# Interface review of a minibinder against a bacterial thioesterase

The target was a bacterial thioesterase, possibly a single domain of the full protein, and the binder was a 63-residue miniprotein.

Target sequence: MAGLQLSLQEPVFTTTYRVIYGDTDAGGVMYNANYLRLFEIGRTEMMRAWAMPYSEIEQAGFILPVTESYLRYKAPARYDDLLIIATSLVELKKVSCRFTYRVSCRRDDREILLVKGFTNHACITRQGKLTPFPPEIRDKIEGIGKKACP

Starting binder sequence: SNFALTLTLPKGGIPIVFRAGTVEEVERAYRRVSELLKEVEDEYEKEDWEQAKENLEWVLARN

Predicted complex (target, then binder):
């Protein structure tokens, strides 16, 4: 019951993204669908930096599709905002994992939360069959949790 | 409501998609997921469906 939180867990990976016109509607407000793309940026760079690139997972014969996504909108991103994308790995199971995210920007010397959410991912073969993470891939992903802790 | 939820859950290897942006839609997804879970036989697929059911319960409890 209390296990599903939208909170980040240490270690938290951060990266930035500048909102461009192509991200926004006519009023300069980011399309809601683009927040999922921001989540993808966050986890892609986190995995590259702290585990292994998704391209290497795919070369090994495995795909990690999103099986569940949840977004909670707090405030809109606007053209030319500098977004801070914070990403955490919060759960690693035998055949799945979960990331949590916060997207914020700095306004008036304050950090303003724009969106929070999570994605769940399954490990599948190229044929679409659910399968356990191969040990070497699982070990790399498990290593994320050890980046901040000795 | 100011949220968006998407589930893509395998049943016998075939993906079933649920989308919800309102509490009513989450309630409908919860009922449907609960019904279909009874028909899921694969051990790994069951794990995904049970996780999704738990997540839907969490969303309902907060709205």
């Amino acid at each position: 019951m209390a296990g599903l939180q939208l909170s980040l867990q240490e270690p938290v990976f951060t990266t930035t993204y500048r909102v461009i016109y192509g991200d926004t509607d006519a009023g300069g407000v980011m399309y809601n669908a683009n927040y999922l793309r921001l989540f993808e940026i966050g986890r892609t760079e986190m995995m590259r930096a702290w585990a292994m690139p998704y391209s290497e997972i795919e070369q090994a014969g495995f795909i990690l599709p999103v099986t569940e996504s949840y977004l909670r909108y707090k405030a809109p991103a606007r053209y030319d905002d500098l977004l801070i994308i914070a990403t955490s790995l919060v759960e690693l199971k035998k055949v799945s994992c979960r990331f949590t995210y916060r997207v914020s920007c700095r306004r008036d010397d304050r950090e303003i939360l724009l969106v929070k959410g999570f994605t769940n991912h399954a490990c599948i073969t190229r044929q679409g069959k659910l399968t356990p993470f191969p040990p070497e891939i699982r070990d790399k992903i498990e290593g994320i949790g050890k980046k901040a802790c000795p | 409501s100011n949220f968006a939820l998407t589930l893509t859950l395998p049943k016998g290897g075939i993906p079933i998609v649920f989308r919800a942006g309102t509490v009513e839609e989450v309630e409908r997804a919860y009922r449907r997921v609960s019904e279909l879970l009874k028909e899921v036989e694969d051990e790994y697929e069951k794990e995904d469906w049970e996780q999704a059911k738990e997540n839907l319960e969490w969303v309902l409890a907060r709205n």

The site centred on a target strand running from T67 to Y73, which paired with the binder's first strand. Beside it, the binder's second helix lay across a surface that included the target's V95, L130 and P132 in loops, a polar area around E68 and K93, and the side chains of L6, Y70 and F118.

All structures and binding effects described here were computed, and none was measured. Each mutant was made from, and compared with, the best design at that point, called the parent sequence.

## The paired strand

With A to M at position 4, the binder's engagement with the target was predicted to be preserved. Methionine, like alanine, made a backbone hydrogen bond to target L71 and rested against target Y73. Binder Y44 also picked up target T131, but the longer side chain brought no evident benefit, and alanine stayed.

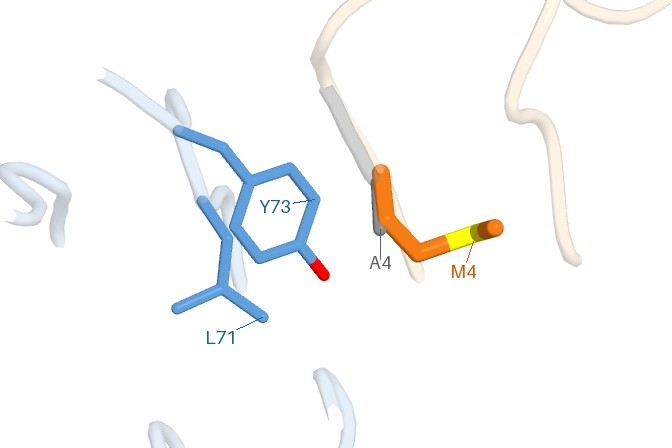
A to M at binder position 4 beside target L71 and Y73, with the old side chain in gray, the new one in orange and target residues in blue. Only one of the repeated predictions is pictured each time, with dashes for its possible hydrogen bonds; only those that persist from model to model count as bonds in the text.

Between the parent sequence and the mutant with L to I at position 7, neither was the better predicted binder. Both isomers lay against target E68, suggesting that this strand position tolerated either branching pattern. Leucine was retained.

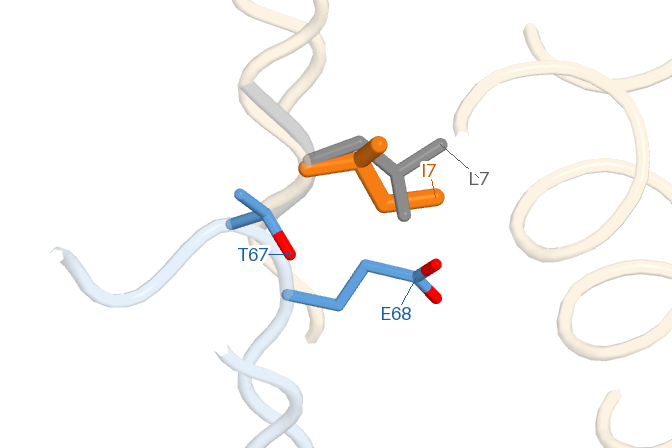
L to I at binder position 7, with target T67 and E68.

## The helix along the target's loops and sheet

For Y to D at position 44, computed affinity declined relative to the parent sequence. Tyrosine had covered target V95, L130 and P132, whereas the mutant could not be placed reliably on the target. A short, charged side chain was probably a poor match for that nonpolar patch, and tyrosine stayed.

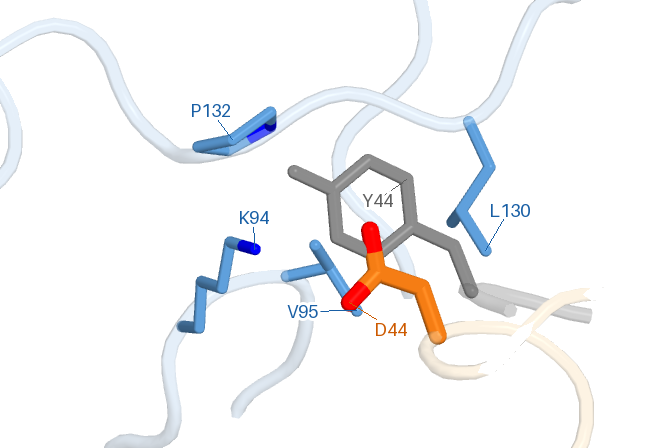
Y to D at binder position 44, with target K94, V95, L130 and P132.

Replacing Q with E at position 51 was expected to leave engagement about the same. Glutamine had hydrogen-bonded to target K93. Glutamate formed salt bridges with target K93 and R98 and a hydrogen bond to target N120, but also sat near the negative charge of target E91. Attraction and repulsion may have offset each other, and the replacement was not kept.

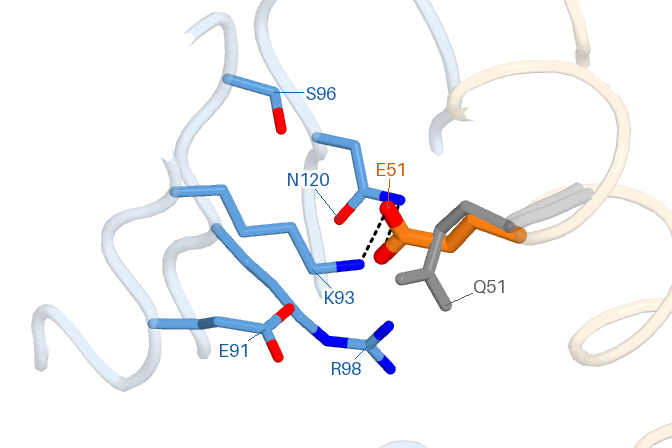
Q to E at binder position 51, among target E91, K93, R98 and N120.

Of the parent sequence and the mutant with E to L at position 47, the better predicted binder was the mutant, which became the new parent sequence. Either residue only grazed target V95, so the contacts did not explain the gain. Removing a charge beside a nonpolar patch, or favoring the helix, may have contributed.

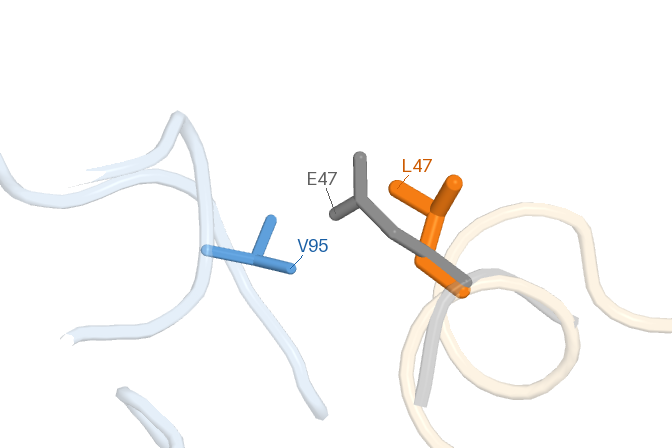
E to L at binder position 47, next to target V95.

With W to V at position 58, modelled affinity fell far below that of the parent sequence. The indole had lain against target L6 and Y70, and the valine mutant had no dependable bound arrangement. Valine was probably too small to span those residues, and it is also less suited to a helix. Tryptophan was retained.

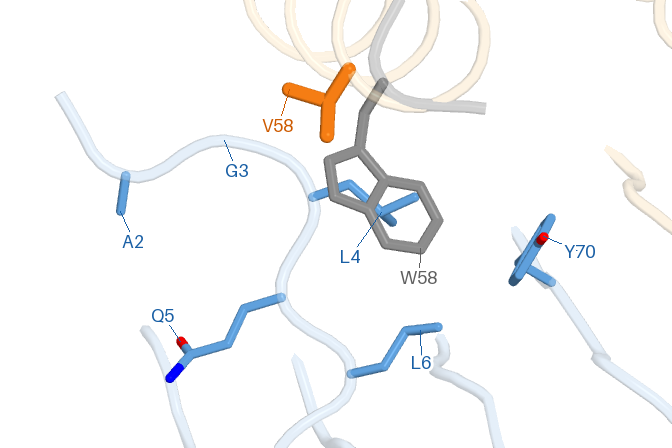
W to V at binder position 58, with target L4, L6 and Y70.

Taking on Y to S at position 44, L to V at position 47 and N to F at position 55 together was predicted to impair engagement severely. In the parent sequence, binder Y44 covered the target loops, binder L47 brushed target V95, and binder N55 hydrogen-bonded to target E68 while touching target F118. The mutant gave no trustworthy complex and was dropped. Losing tyrosine was a plausible contributor, given the aspartate result, but the effects could not be separated.

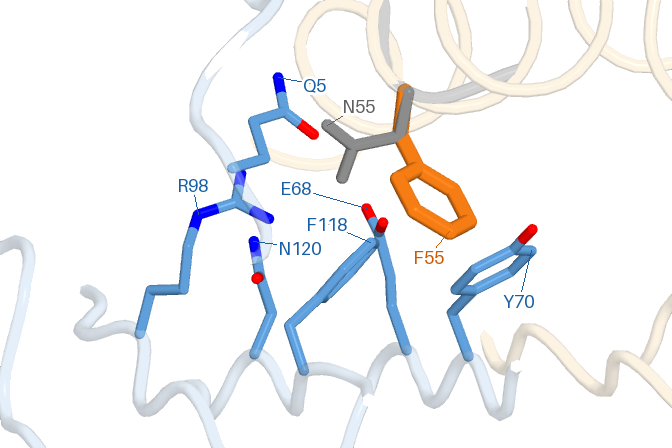
N to F at binder position 55, overlaid on the parent sequence's pose near target E68, R98 and F118.

## The strand and the middle of the helix

Between the parent sequence and a mutant combining N to F at position 2, L to V at position 5 and N to S at position 55, the predictions favored the mutant. All three replacements were carried forward. Binder F2 kept the backbone hydrogen bond to target Y73 and added packing against target N32 and Y73, while binder V5 met target Y70 as leucine had. Binder S55 kept the hydrogen bond to target E68, gave up contact with target F118 and gained a hydrogen bond to target R98.

Nearby, binder L47 settled against target V95, binder Q51 exchanged its hydrogen bond to target K93 for bonds to target E91 and S96, and binder A4 lost its packing on target Y73. The smaller serine may have let the helix sit differently, but this comparison could not credit any single replacement.

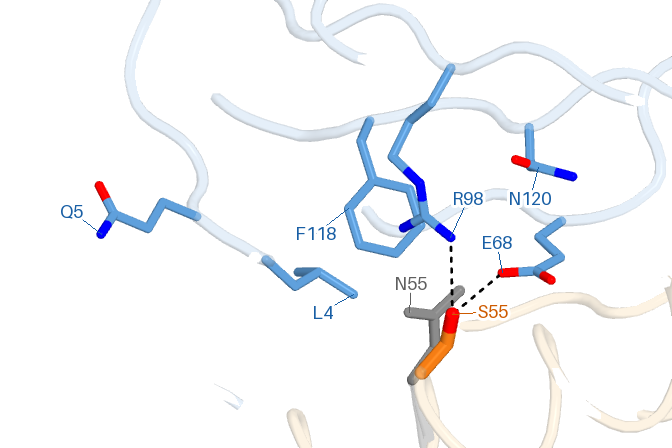
N to S at binder position 55, with target E68, R98, F118 and N120.

For L to Q at position 7, computed affinity dropped sharply from that of the parent sequence. Leucine had rested on target E68, and the mutant's placement was uncertain. Since isoleucine had been tolerated, the position appeared to need a nonpolar side chain despite its charged neighbor, perhaps to cover the glutamate's methylenes or support the binder's own fold. Leucine stayed.

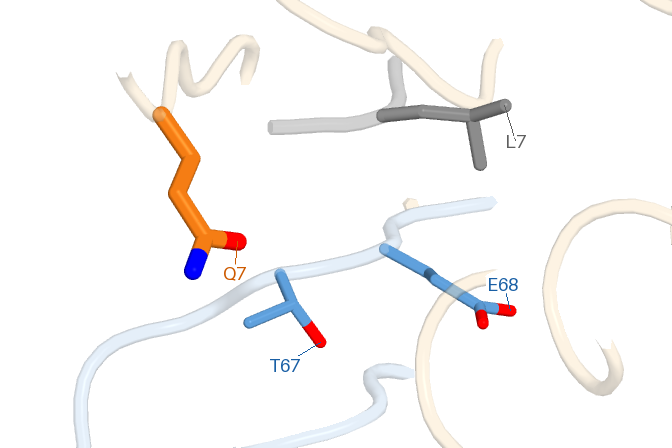
L to Q at binder position 7, superimposed on the parent sequence's pose beside target T67 and E68.

With T to F at position 6, engagement was expected to be greatly impaired. The backbone hydrogen bond to target S69 persisted, the ring added packing on target L71, and binder W58 reached target A2. However, binder F2 lost target N32, and binder A52 lost its backbone hydrogen bond to target E68. The bulky ring may have shifted the binder at a cost exceeding the new packing, and threonine was kept.

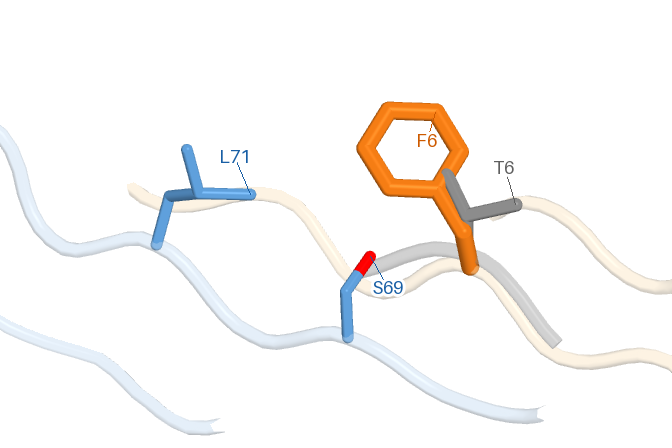
T to F at binder position 6, with target S69 and L71.

Of the parent sequence and the mutant with F to V at position 3, the parent sequence was by far the better predicted binder and was retained. Both residues touched target Y70 and R72, so the contact partners alone did not account for the loss. A broad aromatic face probably covered the tyrosine and arginine more fully than valine could.

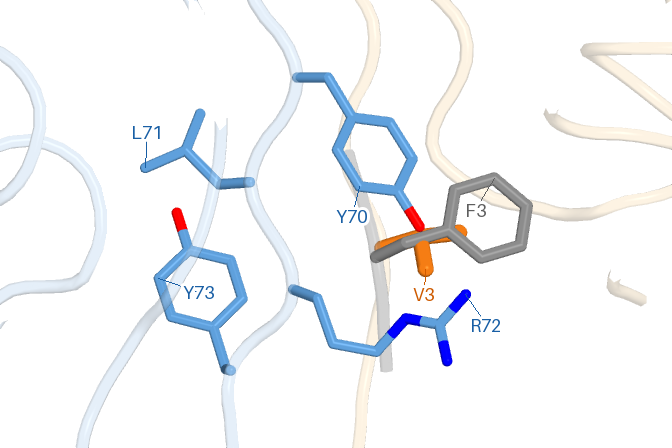
F to V at binder position 3, with target Y70 and R72.

## The helix over target E68 and F118

With S to T at position 55, modelled affinity declined steeply relative to the parent sequence. Serine had hydrogen-bonded to target E68 and R98, but the threonine mutant found no reliable position on the target. Because threonine retains a hydroxyl, the likely difficulty was its extra methyl group, which could crowd the interface or strain the helix. Serine stayed.

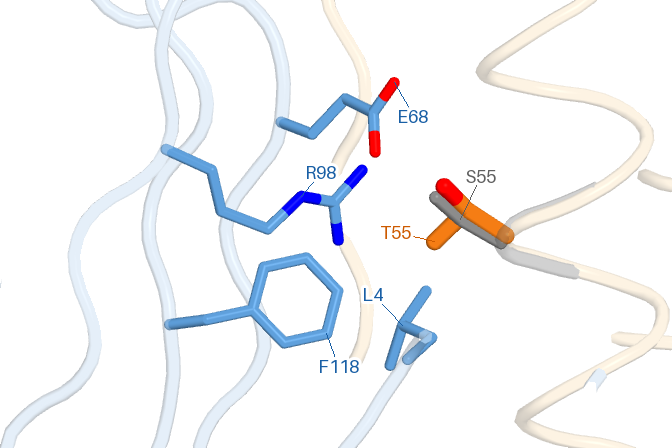
S to T at binder position 55, placed on the parent sequence's pose near target E68, R98 and F118.

Introducing W to V at position 58 into this later parent sequence was predicted to weaken engagement greatly. Here tryptophan lay against target L4, L6 and Y70 and hydrogen-bonded to the backbone of target L4. Valine again gave no convincing complex and was rejected, suggesting that the intervening gains had not relieved the need for the large ring.

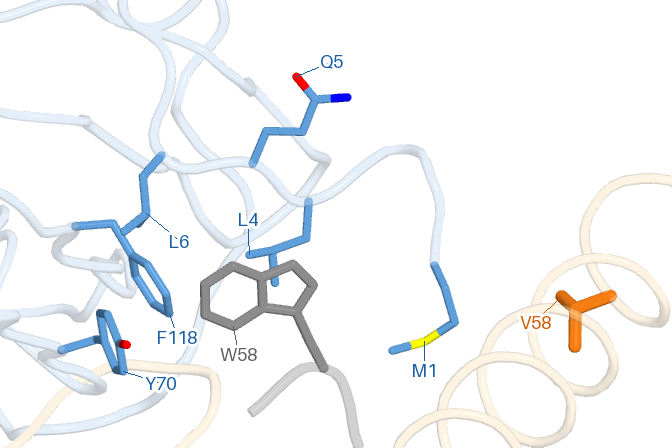
W to V at binder position 58, overlaid on the parent sequence's pose with target L4, L6, Y70 and F118.

Between the parent sequence and the mutant with S to M at position 55, the better predicted binder was the parent sequence, so serine remained. Methionine packed against target L4, E68 and F118 in place of serine's hydrogen bonds, and binder Q51 lost its bonds to target E91 and N120. The flexible chain could apparently be accommodated, but its packing did not seem to repay the lost polar interactions.

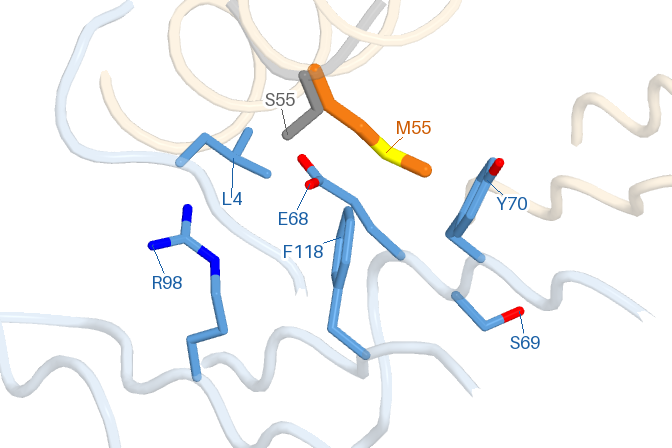
S to M at binder position 55, with target L4, E68, R98 and F118.

## The two ends of the interface

For F to N at position 2, computed affinity improved over the parent sequence, and this return to the starting residue was carried forward. Asparagine kept the backbone bond to target Y73 and traded the ring's packing for a hydrogen bond and packing with target R72. Binder A4 regained target Y73, and binder P10 touched target L130. A small polar residue seemed to suit this loop better, which implied that the earlier combined gain came from position 5, position 55 or both.

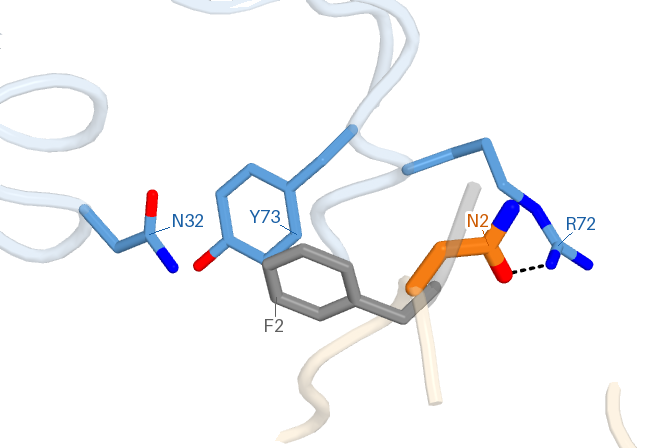
F to N at binder position 2, with target N32, R72 and Y73.

With D to L at position 48, engagement was predicted to be enhanced, and the mutant became the parent sequence. Aspartate had touched only target L130, whereas leucine reached target V95, A122 and L130, although binder P10 lost its contact with that last residue. Leucine probably filled a nonpolar hollow where a carboxylate was costly to bury.

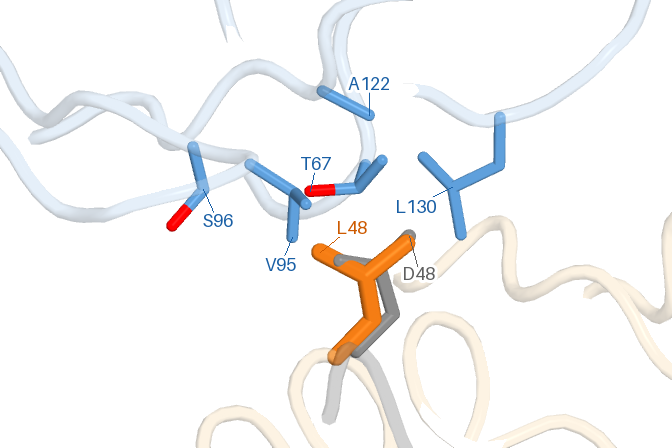
D to L at binder position 48, with target V95, A122 and L130.

Of the parent sequence and a mutant with F to E at position 3, L to R at position 7 and W to M at position 58, the parent sequence was much the better predicted binder and was kept. Binder E3 and R7 made no persistent target contact, giving up the packing on target Y70, R72 and E68. Binder M58 still met target F118 but touched target L4 and Q5 instead of L6 and Y70. Binder S55 gained contact with target F118, while binder Q51 lost its bond to target N120. Each replaced position had already proved sensitive, and none could be blamed alone.

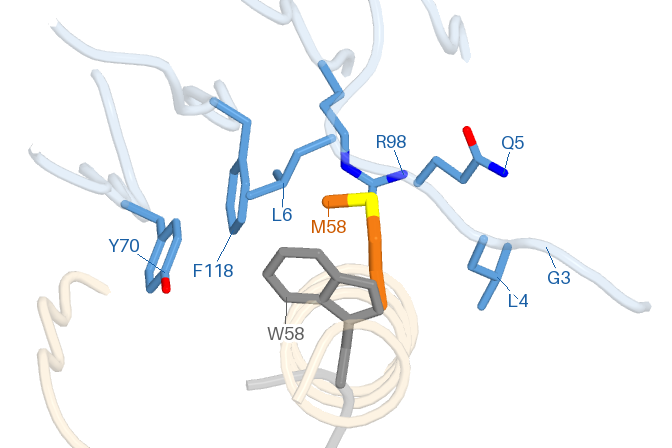
W to M at binder position 58, with target L4, Q5, L6, Y70 and F118.

For Y to M at position 44, modelled affinity was on par with the parent sequence. Methionine no longer reached target K94 but still covered target V95, L130, T131 and P132. Together with the aspartate result, this suggested that nonpolar bulk mattered more here than the ring or its hydroxyl. Tyrosine was retained.

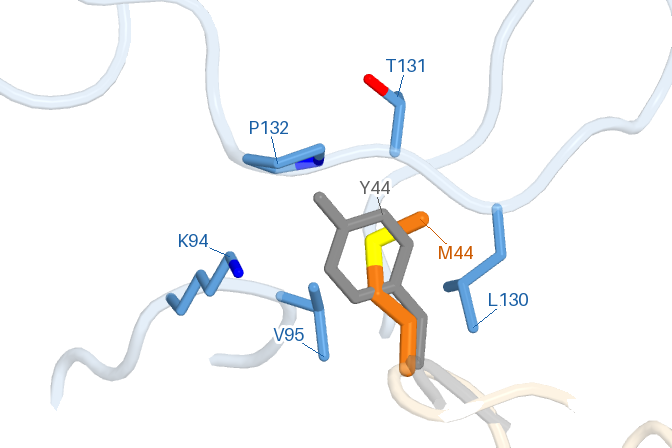
Y to M at binder position 44, with target K94, V95, L130, T131 and P132.

## The whole interface

The best design overall carried L to V at position 5, E to L at position 47, D to L at position 48 and N to S at position 55. It was predicted to bind far better than the starting design, and its interface was modelled with confidence.

Final binder sequence: SNFAVTLTLPKGGIPIVFRAGTVEEVERAYRRVSELLKEVEDEYEKLLWEQAKESLEWVLARN

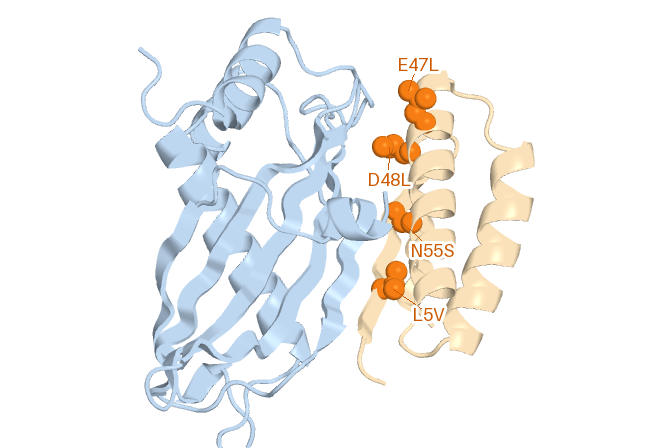
The final complex, with the target in pale blue, the binder in pale orange and side chains that differ from the start as orange spheres.

The predictions favored a binder strand whose backbone at positions 2, 4, 6 and 8 paired with target Y73, L71, S69 and T67. Along it, they preferred asparagine at position 2, an aromatic ring at position 3 over target Y70 and R72, threonine at position 6, and leucine or isoleucine at position 7. Alanine sufficed at position 4, as did valine at position 5.

On the helix, they favored a large, mostly nonpolar residue at position 44 and leucines at positions 47 and 48, facing the patch around target V95 and L130. The middle of the best interface was polar, with binder Q51 bonding to target E91, S96 and N120, and a small serine at position 55 bridging target E68 and R98. Tryptophan at position 58 covered target L6, Y70 and F118.

The predictions argued against acidic residues facing the nonpolar loop patch, smaller side chains at positions 3 and 58, a polar residue at position 7, phenylalanine at positions 2 and 6, and threonine or methionine at position 55. Added bulk was favored where it met nonpolar surface and left the neighboring hydrogen bonds intact.